The target was the regulator of replication initiation timing from Bacillota.

Target sequence: MREEIKNLEDLLEEFYRKLNLIKKQYNELLIENERLQKENKWLKEQLPYSKPKKEVSPIKEGQDALARLYNEGFHICHLHYGSLRTEGDCLFCISLLKK

Starting binder sequence: GPSKYMSLSKFIEMAKAILLIQRGEARLKLEKAPDKKLERAFKKNERRILKHLRKLERALARGEKDVSEEDVEIFKQFQIELEALLA

All structures and effects on binding described here were computed, not measured, and reflect how a predictive model judged the interface.

The first mutant carried A15N, in helix 1 of the binder, where alanine had only grazed target Y81. Per the model, the swap probably enhanced recognition of the target. The asparagine formed a hydrogen bond to Y81, while binder K10 gained contact with target F74 and binder F75 eased away from Y81. A polar side chain long enough to reach the tyrosine was the likely advantage, and this mutant became the parent sequence.

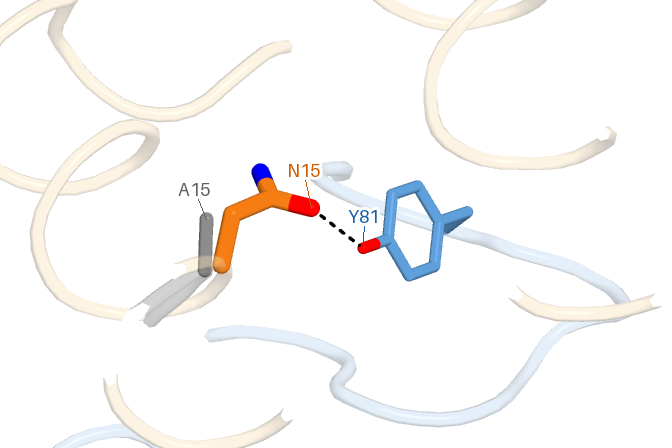
A15N beside target Y81, with the old side chain in gray, the new one in orange and the target residue in blue. In every panel, a dashed line is a polar contact in that particular model; the text goes by what most predictions agree on, which may be fewer bonds.

Farther along helix 1, E31W replaced a glutamate that had brushed target K51. The swap was likely a setback for predicted binding and was not kept. The tryptophan found no lasting partner and the binder shifted, its K16 meeting target W42, L43 and Q46 as its L20 left target E61. The large ring apparently altered the docking without adding a contact of its own.

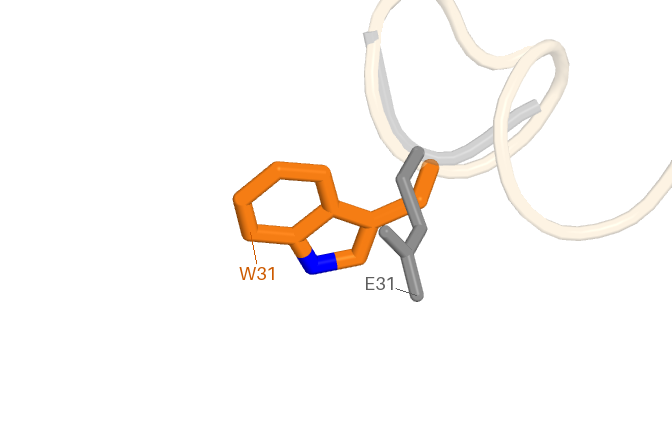
E31W, with the old binder overlaid on the new pose and no target residue near enough to draw.

R27K exchanged one positive residue for another at a helix 1 site with no consistent target contact. When it was tried, binding held steady, per the model. The lysine was equally unengaged, which probably explained the indifference, and the parent sequence kept its arginine.

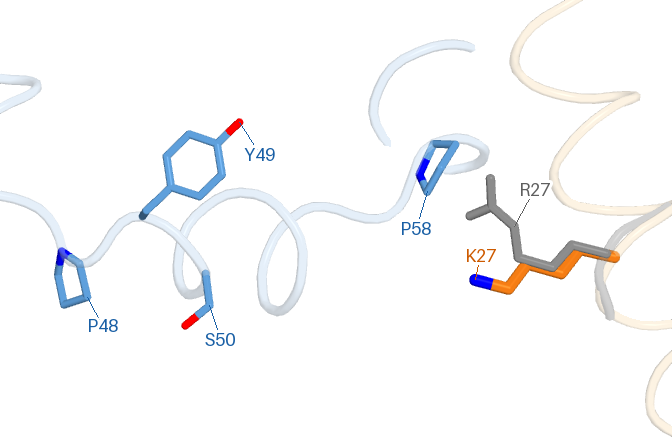
R27K, shown with target P48, Y49, S50 and P58.

N15D turned the binder amide that hydrogen-bonded to target Y81 into a carboxylate. The binder with this swap was a stronger predicted hit than the parent sequence. The hydrogen bond persisted, binder F11 reached target G82, and binder F75 returned to Y81. Aspartate has nearly the shape of asparagine, but its charge may have made it a better acceptor for the tyrosine hydroxyl. D15 was carried forward.

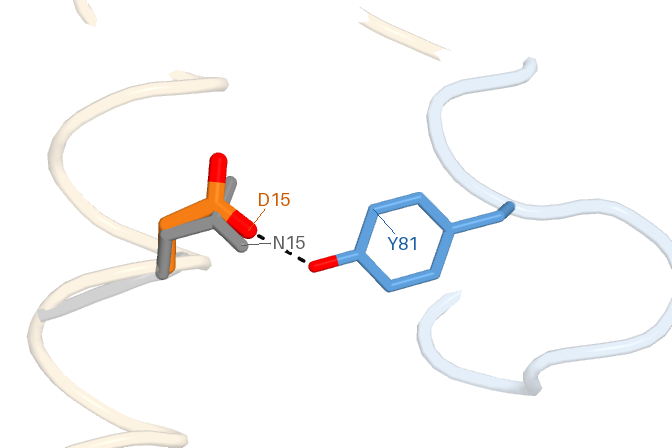
N15D next to target Y81.

In the binder's N-terminal loop, Y5R replaced a tyrosine that lay against target G82. According to the model, this probably impaired recognition severely, and the mutant was set aside. The arginine hydrogen-bonded to the backbone of target Y81 and binder D15 drew against that residue, but binder F11 lost target G82 and binder F75 lost Y81. A flat ring can cover the exposed backbone of a glycine, and a flexible, charged chain was perhaps a poor substitute despite its new bond.

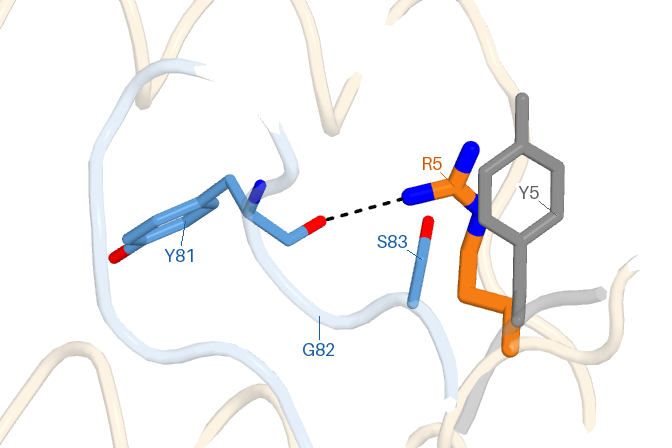
Y5R alongside target Y81, G82 and S83.

E25F put an aromatic ring in place of a helix 1 glutamate that had made only glancing contact with target I59. It was likely a major setback for predicted binding, and E25 stayed. The model could not place this mutant on the target with confidence, so no contacts could be trusted to explain the loss.

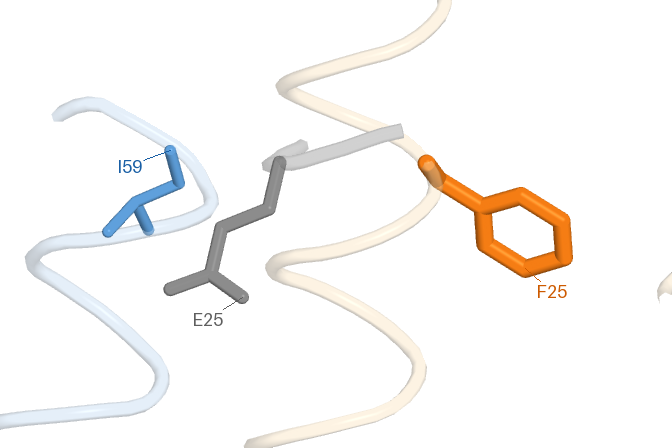
E25F near target I59, with the mutant superimposed on the earlier design's pose.

In helix 3, V72I lengthened a valine that rested on target Y81. Modelled binding stayed about level when this was tried. The isoleucine touched both Y81 and target G82, while binder F75 lost its contact with Y81. The gain and loss may have offset each other, and valine was retained.

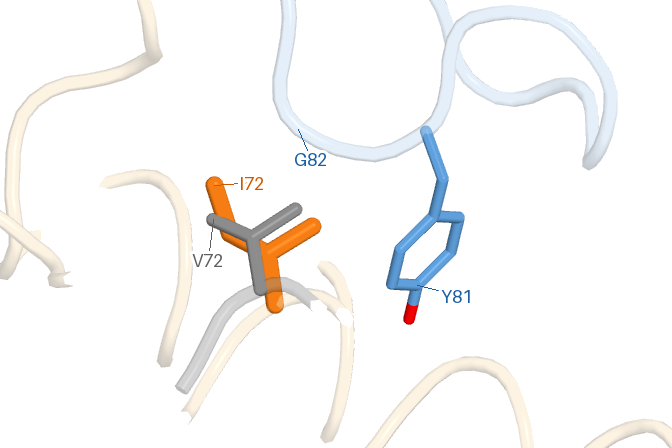
V72I with target Y81 and G82.

L20F enlarged a helix 1 leucine seated against target P58 and E61. The resulting binder was predicted to be a weaker hit than the parent sequence. Phenylalanine merely skimmed target P58, I59, E61 and G62, suggesting that a rigid ring fitted this helical surface less closely than leucine did. The swap was dropped.

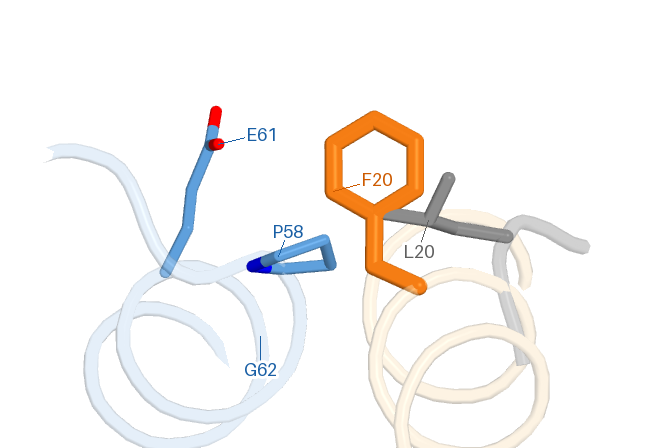
L20F facing target P58, E61 and G62.

Q79L removed the polar end of a helix 3 side chain that bordered target Y81. Per the model, it probably impaired recognition, so Q79 remained. The leucine contacted target H78 as well as Y81, and binder L20 added target G62, but binder K10 parted from target L69 and binder V72 from Y81. Those losses seem to have outweighed the extra hydrophobic contact.

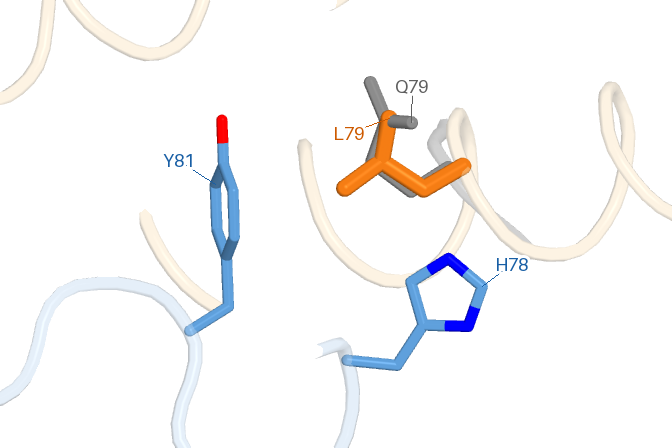
Q79L beside target H78 and Y81.

V72L revisited the helix 3 valine lying on target Y81. The prediction marked it as a likely setback, and it was not adopted. Leucine made only marginal contact with target Y81 and G82, and binder F11 lost G82. Valine and isoleucine both branch at the beta carbon, whereas leucine branches farther out, so shape probably mattered more here than hydrophobicity alone.

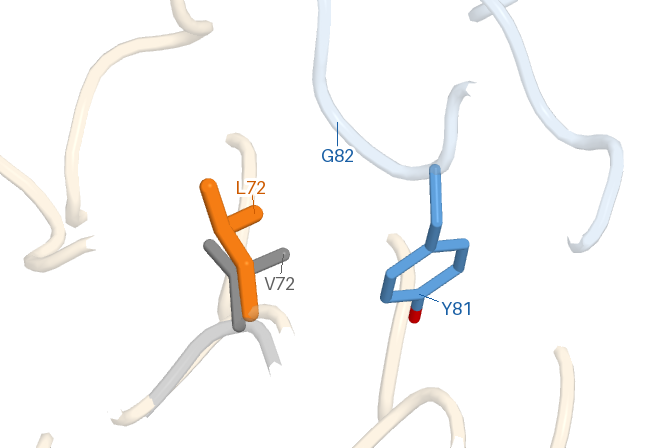
V72L with target Y81 and G82, the old binder overlaid on the new pose.

M6Y altered a loop methionine that nestled against target F74 and G82 and shared a backbone hydrogen bond with G82. When it was tried, binding fell sharply, per the model. Yet the tyrosine preserved those interactions, touched target S83 and hydrogen-bonded to the backbone of target H75, while binder E25 settled on target I59. The contacts did not explain the decline, although a stiff ring may have been harder to accommodate than a pliable chain. The parent sequence kept methionine.

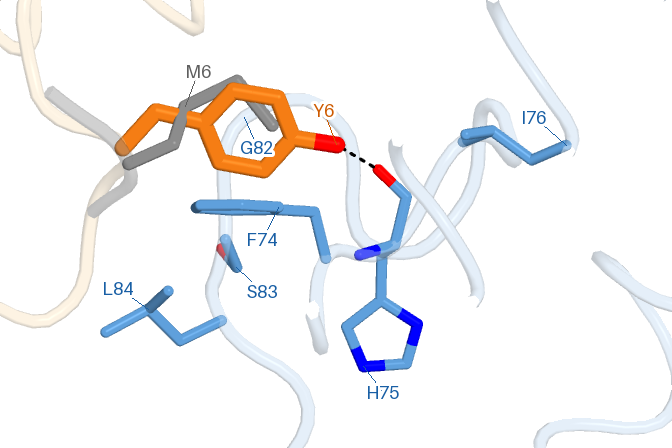
M6Y among target F74, H75, I76, G82, S83 and L84.

I18F introduced a ring in helix 1 where isoleucine had contacted target L66 and Y81. This binder was a stronger computed hit than the parent sequence. Phenylalanine kept both partners and extended to target I76 and L96; binder I21 also engaged target I59, and binder I80 met target H78. The larger side chain probably filled a hydrophobic hollow that isoleucine had left partly empty. F18 joined D15 in the parent sequence.

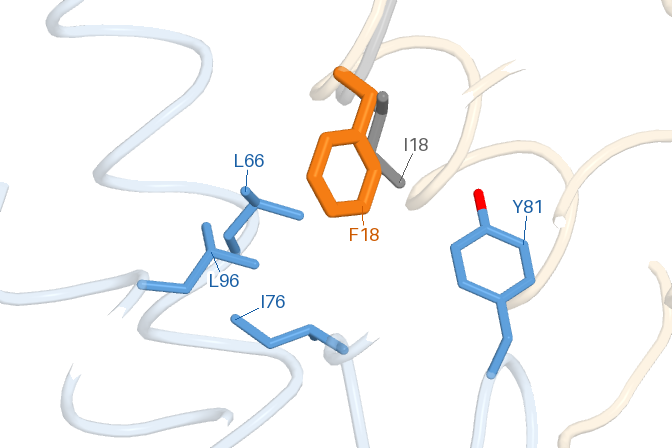
I18F amid target L66, I76, Y81 and L96.

F18V then placed a small branched residue where the binder's ring had spanned target L66, I76, Y81 and L96. By the model's estimate, recognition was probably greatly impaired, and F18 was retained. Valine reached only L66 and Y81, and binder I21, V72 and I80 lost target I59, Y81 and H78, respectively. A new hydrogen bond from binder K76 to the backbone of target L79 did not compensate. Together, the residues tried at position 18 suggested that it needed enough bulk to reach I76 and L96.

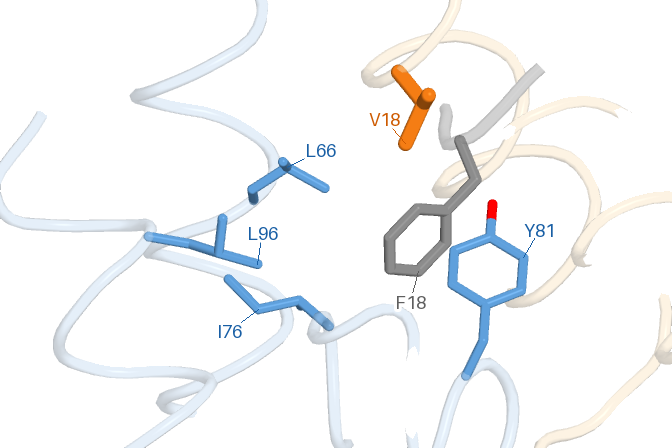
F18V with target L66, I76, Y81 and L96.

D15R reversed the charge of the helix 1 residue hydrogen-bonded to target Y81. It was likely a large setback for modelled binding and was discarded. Arginine made no stable target contact, binder F11 came away from target Y81 and G82, and binder I80 left target H78. Unlike asparagine and aspartate, arginine offers no good side-chain acceptor, and its length may also have unsettled the neighboring contacts.

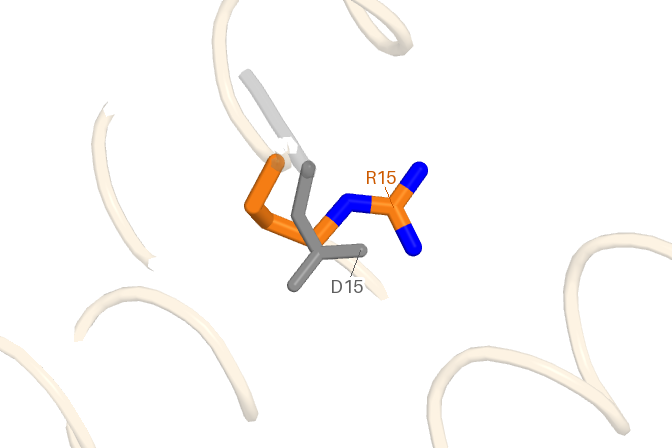
D15R, with the old binder superimposed on the new pose and no target residue within drawing range.

Y5F removed the hydroxyl from the loop tyrosine covering target G82. With this swap, binding was essentially unchanged, per the model. Phenylalanine lay on G82 as well, which, taken with the arginine mutant, implied that the ring mattered and the hydroxyl was dispensable. The parent sequence kept Y5.

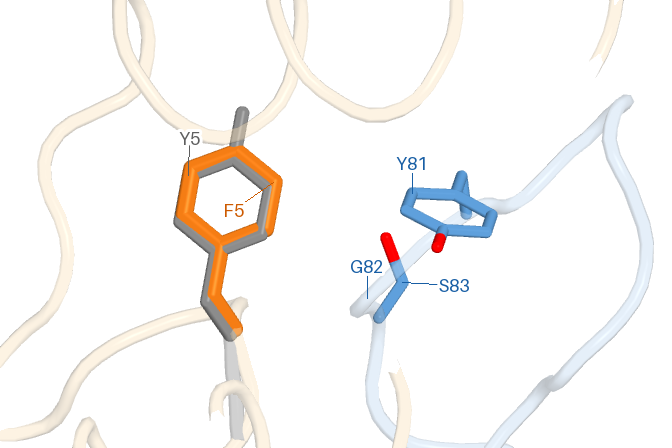
Y5F beside target Y81, G82 and S83.

K76R replaced a helix 3 lysine that ran alongside target Y81. The mutant was a predicted hit comparable to the parent sequence, which it did not displace. Arginine maintained the Y81 contact and added target H78. Either long, positive side chain apparently served to flank the tyrosine.

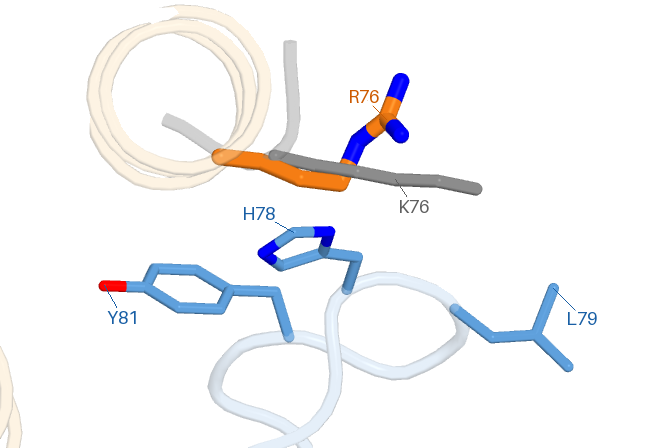
K76R near target H78, L79 and Y81.

K4S shortened a loop residue whose backbone hydrogen-bonded to that of target L84. Per the model, the swap probably left recognition intact. The bond survived, as might be expected of an interaction that uses no side chain. Binder Y5 gained contact with target Y81 and S83 and a hydrogen bond to the Y81 backbone, while binder F11 lost target G82 and binder V72 lost Y81. These changes seemingly balanced, and K4 stayed.

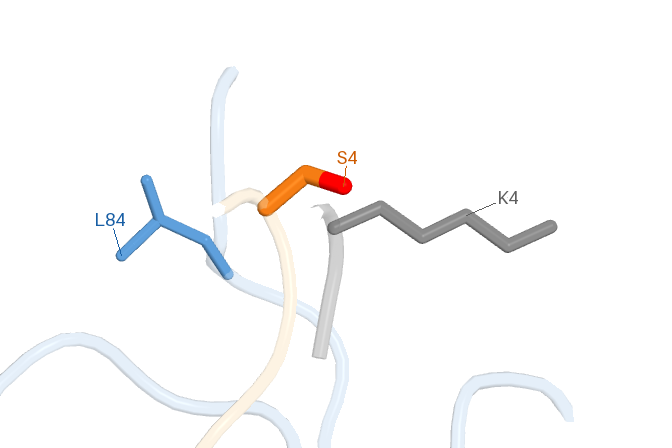
K4S next to target L84.

F75Y added a hydroxyl to a helix 3 ring at the fringe of target Y81. It was likely a severe setback for predicted binding and was not carried forward. The new tyrosine made fuller contact with Y81, but binder K10, Q79 and I80 lost target L69, Y81 and H78, respectively. Making room for the hydroxyl may have disturbed the surrounding fit.

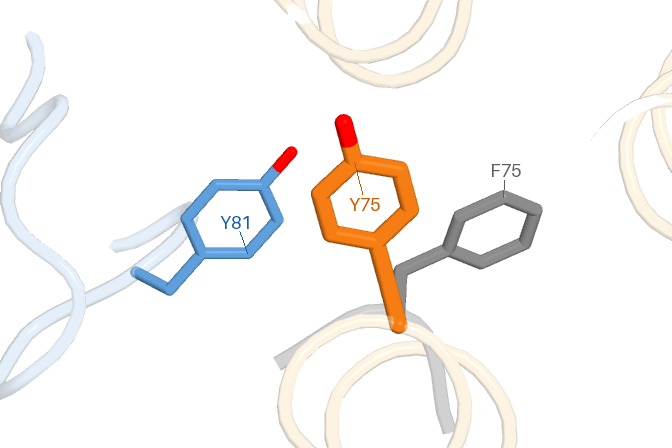
F75Y beside target Y81.

The best design overall differed from the start by A15D/I18F. It was predicted to bind far better, and its interface was modelled with confidence.

Final binder sequence: GPSKYMSLSKFIEMDKAFLLIQRGEARLKLEKAPDKKLERAFKKNERRILKHLRKLERALARGEKDVSEEDVEIFKQFQIELEALLA

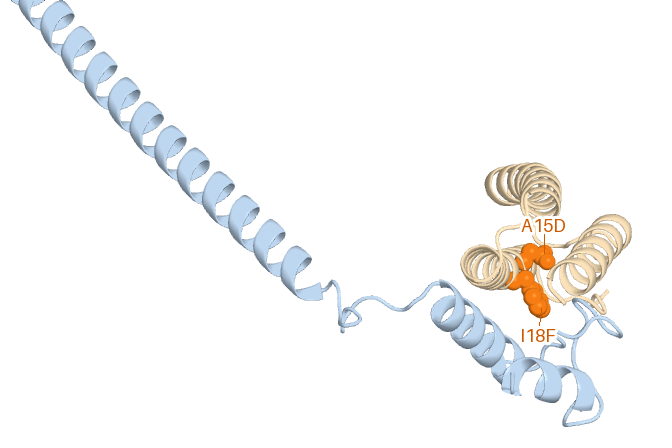
The whole final complex, with the target in pale blue, the binder in pale orange and the A15D/I18F side chains as orange spheres.

The predictions favored a binder that surrounded target Y81 and filled the hydrophobic surface beside it. Binder position 15 did best with a short hydrogen-bond acceptor, aspartate above asparagine, and position 18 with a phenylalanine spanning target L66, I76, Y81 and L96. Binder F11, M14, V72, K76 and Q79 completed the enclosure of Y81. Among these, position 72 suited a beta-branched residue, 76 accepted lysine or arginine, and 79 preferred glutamine to leucine. In the binder's loop, the model favored an aromatic ring at 5 and methionine at 6, whereas position 4 bonded through its backbone and tolerated serine.

At the margins, binder L20 fitted target P58, E61 and G62 better than phenylalanine did. Binder A17 and I21 lay along the same target helix, binder K10 formed a salt bridge with target E72, and binder I80 and E83 met target H78, although none of these was varied. The predictions weighed most heavily against arginine at binder position 5 or 15, valine at 18, tyrosine at 6 or 75 and phenylalanine at 25, and they also disfavored tryptophan at 31. Added aromatic bulk helped only at position 18, where it reached further hydrophobic partners, and extra contacts alone were an unreliable guide to predicted binding.